The target is a YCII-related domain-containing protein from Mycobacterium.

Target sequence: MSTSAHQSALGVGHEVLYFVFSELAGQEPDAIFARLDDHLKFLSQLSSDGILVMGGPLETAEGANSGNGIYVVRAESLAAAEQIVARDPLHQSGIRIPRVNRWNRKKDWSTLPGPGERPWSS

Starting antibody Fv, with heavy (HC) and light (LC) chains each numbered sequentially: VH: QVQLLESGGKLVKPGGSLRLSCAASGFFFDYFAMIWIRQAPGKGLEWISYISDDGSEKIYADSLMGRFTISRDNAKNSLYLQMNSLRTEDTAVYYCARVAEMGYSKDSRLRLIDHWGQGTLVTVSS VL: DIVMTQSPLSLPVTPGEPASISCRSSQSLLNDKGKNLLEWYLQKPGQSPQLLIYLNKPANSGVPDRFSGSGSGTDFTLKISRVEAEDAGVYYCMQSLQLPLTFGGGTKVEIK

Folding the sequences together gives this model.
């Protein structure tokens, strides 16, 4: 089953993506330094391959880089997304542990349809 | 591979102005804070200025007395130092450097200067 | 400003011998999480500085195991267990606890 066919079944107003919440596995935030450049190169390669949609580090309430991050990837399935995410150097080293979820992204929040209301007639 | 390359250093008369550039490659420039550090001939290292990853925070050594301005262009992967009212004491090799930051708060974060450029020489002399 | 004082200023060493460099700060470098925000840099002849040690440990896998840091609060030591010819250069400590970032005056390690 192609990725294109799967996305067509969900309709034009939605997109299936995979949300990655990547958290420190009990280490202090400075543990990230050991793999930071490798991790960023990994994300860069995913971006070049059209896989990475967005991502970045999370901050603490005090505005510091917490050592946790999120990113969003395209994949054909949850299992495929988990295989991609398992190659992240921060996950391979055990510094972070990922949580990967299928995310059924709604693209348009600008118009709230009323009961029985239809789009403008052509 | 992370690379930082300074340019623009030259001989300038006292009171003159000079703009230094630092070209970044091999990493996501807009992910990192950047600093300028200088080293006078035969002397130690002196921090000059800091700029945050998005350019929203700029901090200067008090010894500069407002004569220098740090800036960055993230679309061009470039860091700049505008130097005005130059003095003979400003003669130094100027390094740009990358800062990796991690921690719990602004006051408890780690700041590592993990990559340095090759330096560019500024000479201020009559 | 936090004043950083290094000793000795110059350290001639025979290859294979240990070397020890002292760094003292004018105030504690412990942050509120108990981390000592003190780093060590090496500037080899004709080169820019390079990060060697942070949190008393090697900065990356490219730093040889013979380099180690120790100390806490205001007194810190960089040790080289067996000096090699490539270790020649000027070693700087730096505090990263607060701005302005401040460096020690440097210790020149010379290989005899």
């Amino acid at each position: 089953m192609s990725t294109s066919a799967h996305q067509s079944a969900l309709g034009v107003g939605h997109e299936v993506l995979y949300f990655v919440f990547s958290e420190l596995a009990g280490q202090e935030p400075d543990a990230i330094f050991a793999r930071l450049d490798d991790h960023l190169k990994f994300l860069s390669q995913l971006s070049s391959d059209g896989i990475l949609v967005m991502g970045g580090p999370l901050e603490t309430a005090e505005g510091a880089n917490s050592g946790n991050g999120i990113y969003v990837v395209r994949a054909e399935s949850l299992a495929a997304a988990e295989q991609i995410v398992a190659r992240d150097p921060l996950h391979q080293s055990g510094i972070r542990i990922p949580r990967v979820n299928r995310w059924n992204r709604k693209k348009d929040w600008s118009t709230l349809p009323g009961p029985g209301e239809r789009p403008w007639s052509s | 591979q992370v690379q930082l390359l300074e340019s623009g250093g030259k001989l300038v008369k006292p009171g003159g102005s000079l703009r230094l550039s630092c070209a970044a490659s091999g990493f996501f420039f807009d992910y990192f804070a950047m600093i300028w550090i200088r080293q006078a001939p035969g002397k130690g290292l002196e921090w000059i200025s800091y700029i945050s990853d998005d350019g929203s925070e700029k901090i200067y050594a008090d010894s500069l007395m407002g004569r220098f301005t740090i800036s960055r262009d993230n679309a061009k992967n470039s860091l700049y130092l505008q130097m005005n009212s130059l003095r003979t004491e400003d003669t130094a090799v100027y390094y740009c450097a990358r800062v990796a930051e991690m921690g719990y708060s602004k006051d408890s974060r780690l700041r590592l200067i993990d990559h340095w450029g090759q330096g560019t020489l500024v000479t201020v002399s009559s | 400003d936090i004043v950083m004082t290094q000793s000795p200023l110059s350290l001639p060493v025979t290859p294979g011998e240990p070397a020890s460099i002292s760094c003292r700060s004018s105030q504690s470098l412990l942050n509120d999480k108990g981390k000592n925000l003190l780093e060590w840099y090496l500037q080899k002849p004709g080169q820019s500085p390079q990060l060697l040690i942070y949190l008393n440990k090697p900065a990356n896998s490219g730093v040889p195991d013979r380099f180690s840091g120790s100390g806490s609060g205001t007194d810190f030591t960089l040790k080289i267990s067996r000096v090699e010819a490539e270790d020649a250069g000027v070693y700087y400590c730096m505090q990263s606890l607060q701005l302005p970032l401040t460096f020690g005056g440097g210790t020149k390690v010379e290989i005899k």

All structures and binding effects described here are computed predictions rather than measurements.

Q: HC Ala100 touches target Phe33, while HC Tyr104 hydrogen-bonds to target Glu28 and Thr60 and rests on Pro29. What does HC A100F+Y104L do?

A: Predicted affinity is higher, and this variant becomes the parent sequence for subsequent substitutions. HC Phe100 reaches both Phe33 and Leu36 on the target helix, while HC Leu104 only grazes target Ala64. Added hydrophobic packing may outweigh the lost hydrogen bonds, though neither substitution is tested alone.

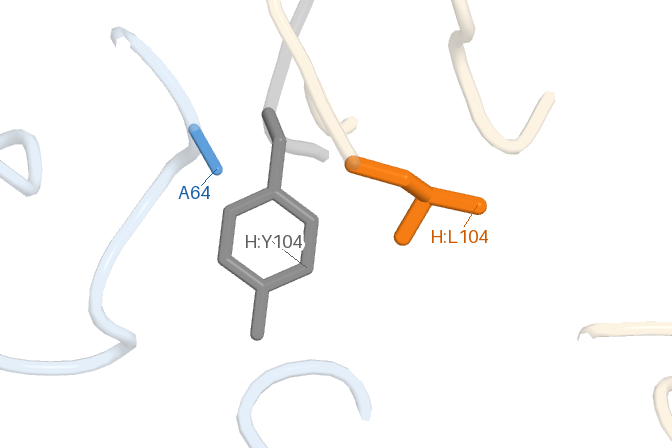
HC Y104L near target Ala64, with the old binder overlaid on the new pose, the old side chain gray, the new one orange and the target blue. Dashes in these pictures mark polar contacts in a single prediction; the description keeps to bonds found in a majority of the models.

Q: HC Phe28, in CDR-H1, lies against target Leu40 and Ser44. How does HC F28V fare?

A: It is expected to enhance affinity and joins the parent sequence. Valine keeps the contact with target Leu40, and the HC Gly26 backbone gains a hydrogen bond to target Lys41. A smaller side chain probably lets the loop settle against the helix.

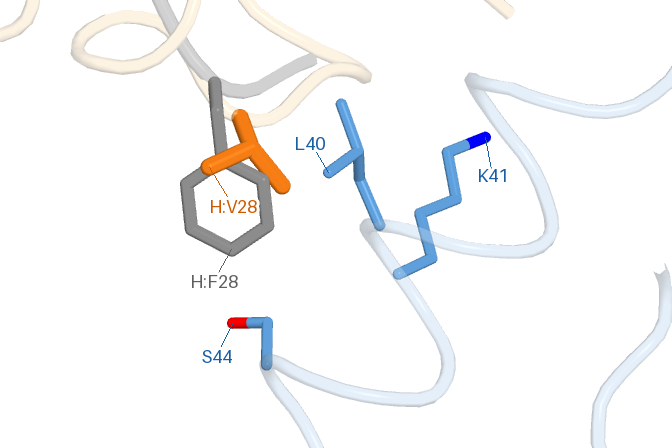
HC F28V with target Leu40, Lys41 and Ser44.

Q: HC Gly103 shares a backbone hydrogen bond with target Asn65, while HC Asp30 and Ser56 have no lasting target contact. What about HC D30F+S56R+G103K?

A: Predicted affinity is higher, so all three enter the parent sequence. HC Lys103 keeps the backbone bond, lies against target Ala64 and forms a salt bridge with target Glu59. A positive charge beside this acidic loop is the likeliest explanation, although the other two, still out of contact, could act indirectly.

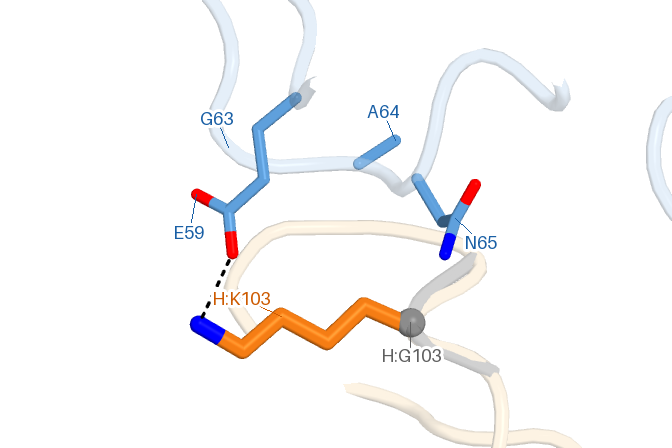
HC G103K with target Glu59, Gly63, Ala64 and Asn65.

Q: HC Tyr31 covers target Leu36 and Leu40, HC Leu104 grazes target Ala64, and LC Leu55 brushes target Asp30. What follows from HC Y31N+L104I with LC L55E?

A: Predicted affinity is lower, and the parent sequence stays. HC Asn31 loses target Leu36, and HC Ile104 remains peripheral. LC Glu55 brings a negative charge close to target Asp30, so repulsion is a plausible cause.

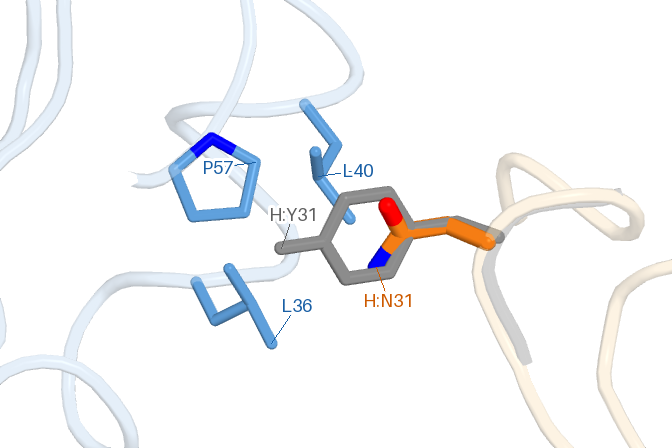
HC Y31N with target Leu36, Leu40 and Pro57.

Q: The HC Gly26 backbone bonds to target Lys41, and HC Arg98 forms a salt bridge with target Asp37. What happens with HC G26A+R98G?

A: Predicted affinity is about the same, so neither is kept. Alanine preserves the backbone bond, while glycine gives up the salt bridge. New packing, of HC Val28 on target Lys41 and HC Phe100 on target Ile32, may compensate.

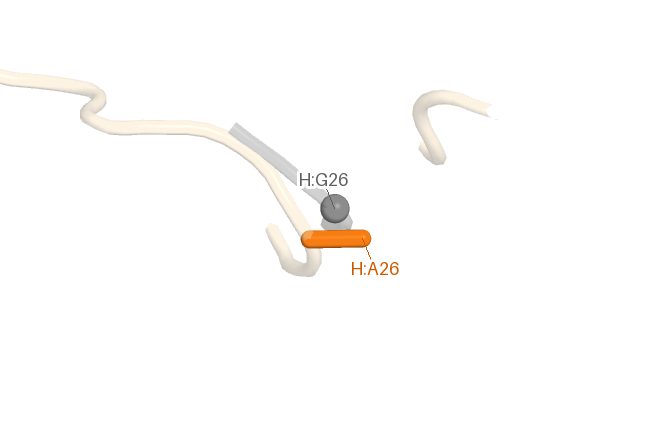
HC G26A, with no target residue near enough to draw.

Q: Besides the bond from HC Gly26, CDR-H1 places Val28 on target Leu40 and Phe32 on target Leu36 and Leu40. How does HC G26P+V28K+F32I compare?

A: The variant is expected to reduce affinity sharply and is dropped. HC Pro26 loses the backbone bond, HC Lys28 trades target Leu40 for a hydrogen bond to Ser44, and HC Ile32 makes no stable contact. HC Tyr31 also slips off target Leu36. One new polar bond apparently cannot replace so much hydrophobic packing.

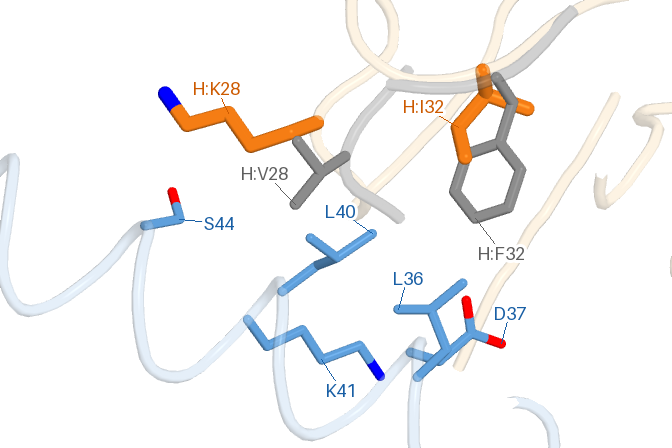
HC V28K+F32I with target Leu36, Asp37, Leu40, Lys41 and Ser44.

Q: HC Phe32, Phe100 and Leu112 together cover target Phe33, Leu36 and Leu40. What is the effect of HC F32K+F100L+L112T?

A: Predicted affinity is lower, leaving the parent sequence unchanged. HC Lys32 gains a salt bridge to target Asp37 but leaves both leucines, HC Leu100 reaches only target Phe33, and HC Thr112 falls out of contact. This helix face seems to reward nonpolar coverage more than an extra charge pair.

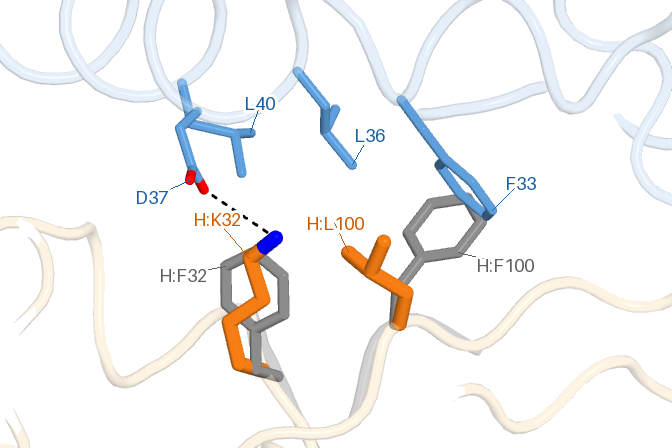
HC F32K+F100L with target Phe33, Leu36, Asp37 and Leu40.

Q: HC Val28 sits on target Leu40, and HC Leu104 just reaches target Ala64. What does HC V28W+L104M do?

A: This pair is expected to reduce affinity and is set aside. Tryptophan touches target Leu40, Lys41 and Ser44, but the HC Gly26 backbone bond disappears, and HC Met104 adds little. As with the original phenylalanine, a bulky ring may keep the loop from seating.

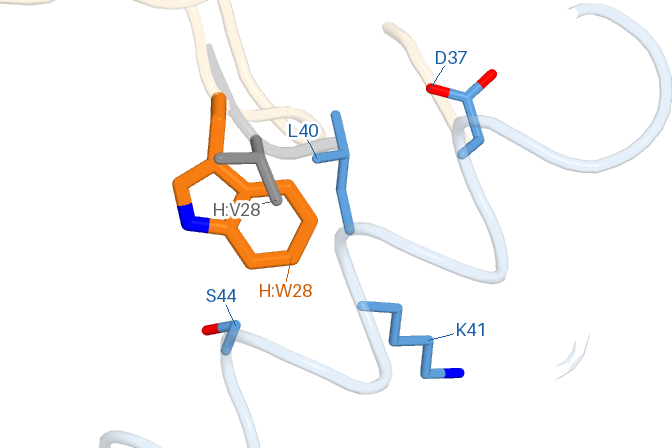
HC V28W with target Asp37, Leu40, Lys41 and Ser44.

Q: HC Arg98 and LC Lys35 form salt bridges with target Asp37 and Glu28, respectively, and HC Phe100 spans target Phe33 and Leu36. What about HC R98E+F100L with LC K35P?

A: Predicted affinity is lower, so the parent sequence stands. Both bridges vanish, HC Glu98 faces the like charge of target Asp37, and HC Leu100 misses target Leu36. Since glycine at HC 98 was tolerated, repulsion or the other losses probably matter more than that position's bridge.

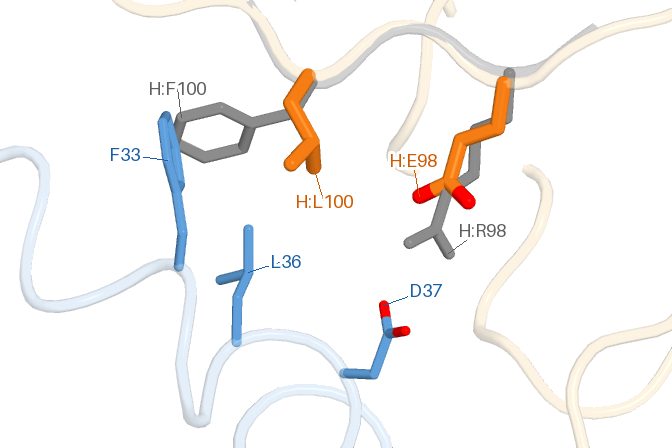
HC R98E+F100L with target Phe33, Leu36 and Asp37.

Q: HC Tyr31 rests on target Leu36 and Leu40, and LC Lys57 pairs with target Asp30. How does HC Y31F with LC K57H fare?

A: Predicted affinity is much lower, and the variant is discarded. Histidine, usually uncharged, loses the salt bridge. HC Phe31 retains only target Leu40, while HC Gly26 and Val28 lose their contacts. Either the missing charge pair or the loosened CDR-H1 could be responsible.

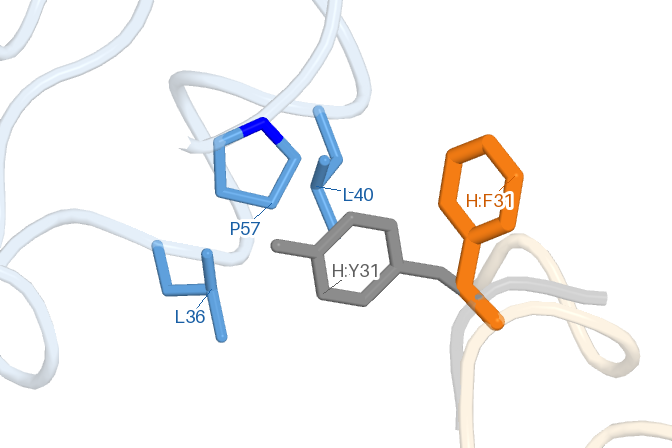
HC Y31F with target Leu36, Leu40 and Pro57.

Q: HC Tyr31 and Phe32 share target Leu36 and Leu40, while LC Tyr54 touches target Phe33 and hydrogen-bonds to Asp30. What follows from HC Y31R+F32D with LC Y54F?

A: These substitutions are expected to reduce affinity greatly, and none is kept. HC Arg31 holds only target Leu40, and LC Phe54 still packs but lacks the bonding hydroxyl. HC Asp32 looks especially costly, replacing hydrophobic contact with a negative charge near target Asp37.

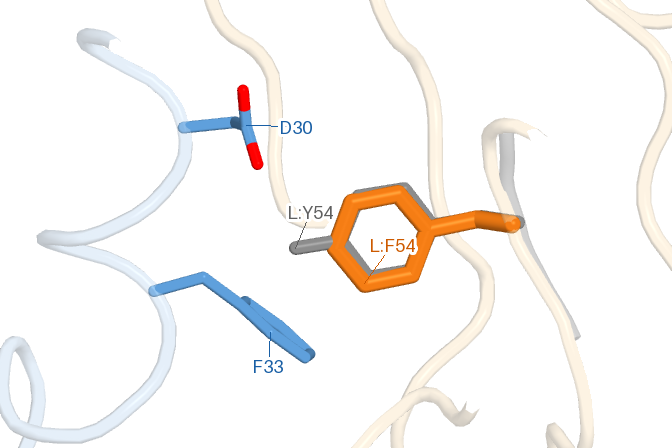
LC Y54F with target Asp30 and Phe33.

Q: HC Val28 contacts target Leu40, HC Phe100 contacts target Phe33 and Leu36, and HC Arg111 has no regular partner. What happens with HC V28D+F100P+R111Y?

A: Predicted affinity is lower, and the parent sequence is retained. HC Asp28 only skims the helix, HC Pro100 loses target Leu36, and HC Tyr111 stays out of contact. Thinner packing and the loss of the HC Gly26 backbone bond are likely causes.

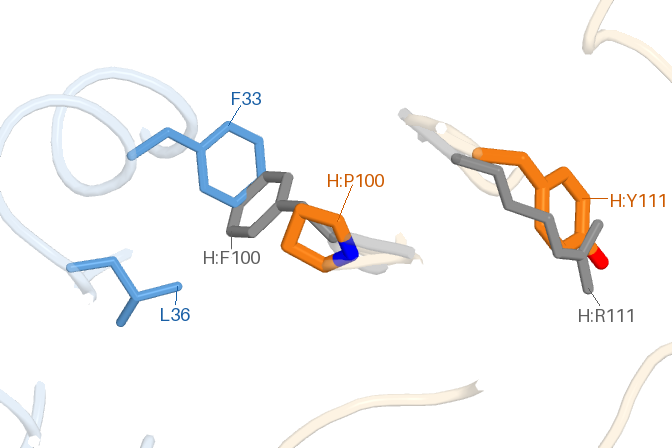
HC F100P+R111Y with target Phe33 and Leu36.

Q: HC Tyr31 lies on target Leu36 and Leu40, HC Asp114 touches target Phe33, and HC Lys58 makes no persistent contact. How does HC Y31A+K58I+D114N compare?

A: Predicted affinity barely changes, and the variant is not adopted. HC Ala31 keeps only target Leu40, HC Ile58 and Asn114 have no partners, and LC Leu51 and Tyr54 leave target Phe33. The contacts do not explain this tolerance, but it suggests HC Tyr31 is not essential.

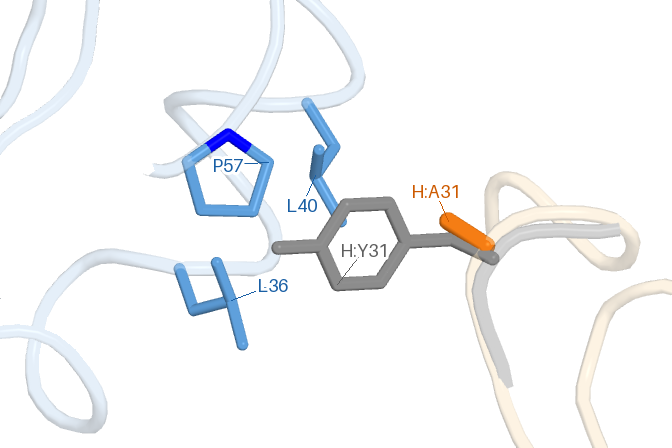
HC Y31A with target Leu36, Leu40 and Pro57.

Q: HC Val28 nestles against target Leu40. What does HC V28I do?

A: Predicted affinity is essentially unchanged, so valine stays. Isoleucine makes the same contact, suggesting that either compact, branched side chain fits.

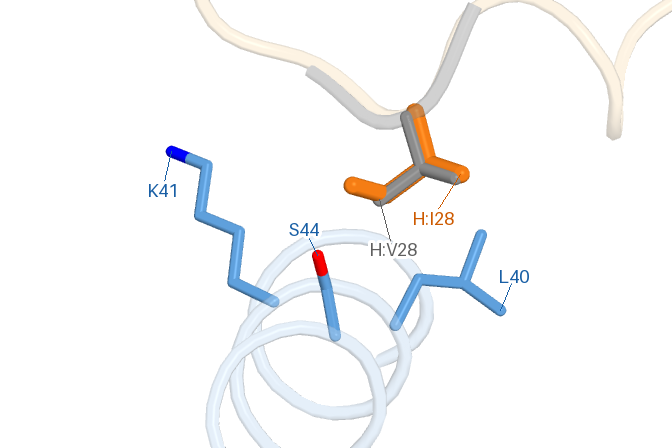
HC V28I with target Leu40, Lys41 and Ser44.

Q: HC Lys103 pairs with target Glu59, HC Leu110 brushes target Asp30, and HC Leu112 lies on target Phe33. What about HC K103V+L110K+L112V?

A: The combination is expected to reduce affinity and is dropped. HC Val103 still bonds to target Asn65 but loses the salt bridge, and HC Val112 no longer reaches target Phe33. HC Lys110 pairs with target Asp30 while LC Lys57 lets go, so the new bridge seems merely to replace an old one.

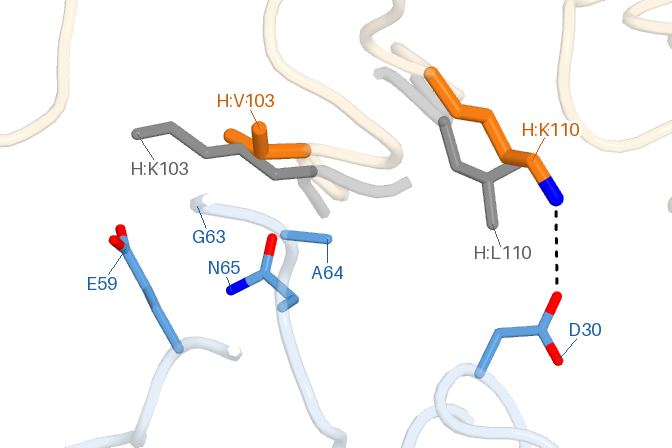
HC K103V+L110K with target Asp30, Glu59, Gly63, Ala64 and Asn65.

Q: HC Tyr31 touches target Leu36 and Leu40, and LC Lys57 forms a salt bridge with target Asp30. How does HC Y31L with LC K57S fare?

A: Predicted affinity is far lower, and the parent sequence stays. HC Leu31 keeps only target Leu40, and LC Ser57 loses contact. Both variants replacing LC Lys57 fall steeply, whereas alanine at HC 31 was tolerated. That points toward the lysine, although neither position was changed alone.

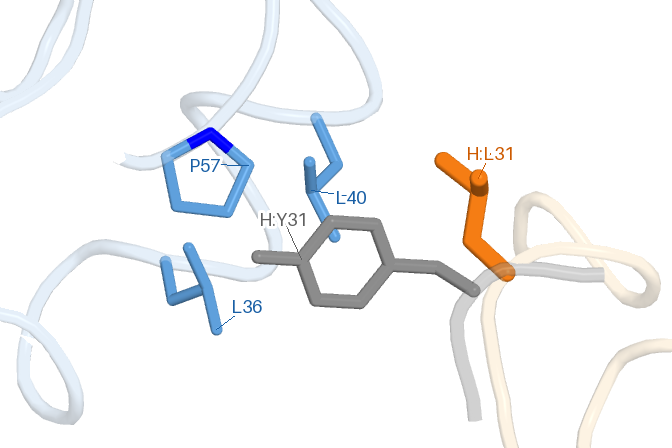
HC Y31L with target Leu36, Leu40 and Pro57.

The best design carries HC F28V+D30F+S56R+A100F+G103K+Y104L, with a confidently modelled interface and far higher predicted affinity than the starting antibody.

Final sequence: VH: QVQLLESGGKLVKPGGSLRLSCAASGFVFFYFAMIWIRQAPGKGLEWISYISDDGREKIYADSLMGRFTISRDNAKNSLYLQMNSLRTEDTAVYYCARVFEMKLSKDSRLRLIDHWGQGTLVTVSS VL: DIVMTQSPLSLPVTPGEPASISCRSSQSLLNDKGKNLLEWYLQKPGQSPQLLIYLNKPANSGVPDRFSGSGSGTDFTLKISRVEAEDAGVYYCMQSLQLPLTFGGGTKVEIK

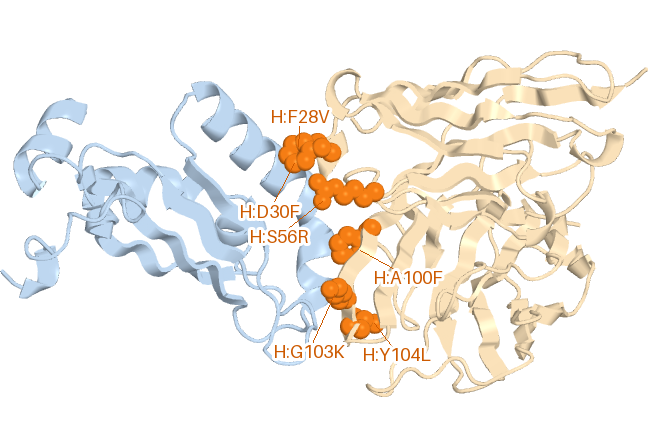
The final complex, with the target pale blue, the binder pale orange and the side chains that differ from the start as orange spheres.

The predictions favor hydrophobic coverage of target Phe33, Leu36 and Leu40, using phenylalanine at HC 32 and 100, leucine at HC 112, and a compact valine or isoleucine at HC 28 that preserves the HC 26 backbone bond to target Lys41. Around that patch, they favor lysines facing the target's acidic residues: LC 57 for Asp30, HC 103 for Glu59 and possibly LC 35 for Glu28. LC Tyr54 adds a hydrogen bond to target Asp30, while HC Tyr31 and Arg98 appear more replaceable. Most of these preferences are inferred from combined substitutions. The predictions argue against bulky rings or charges at HC 28, smaller side chains at HC 32, 100 and 112, and new negative charges near target Asp30 or Asp37.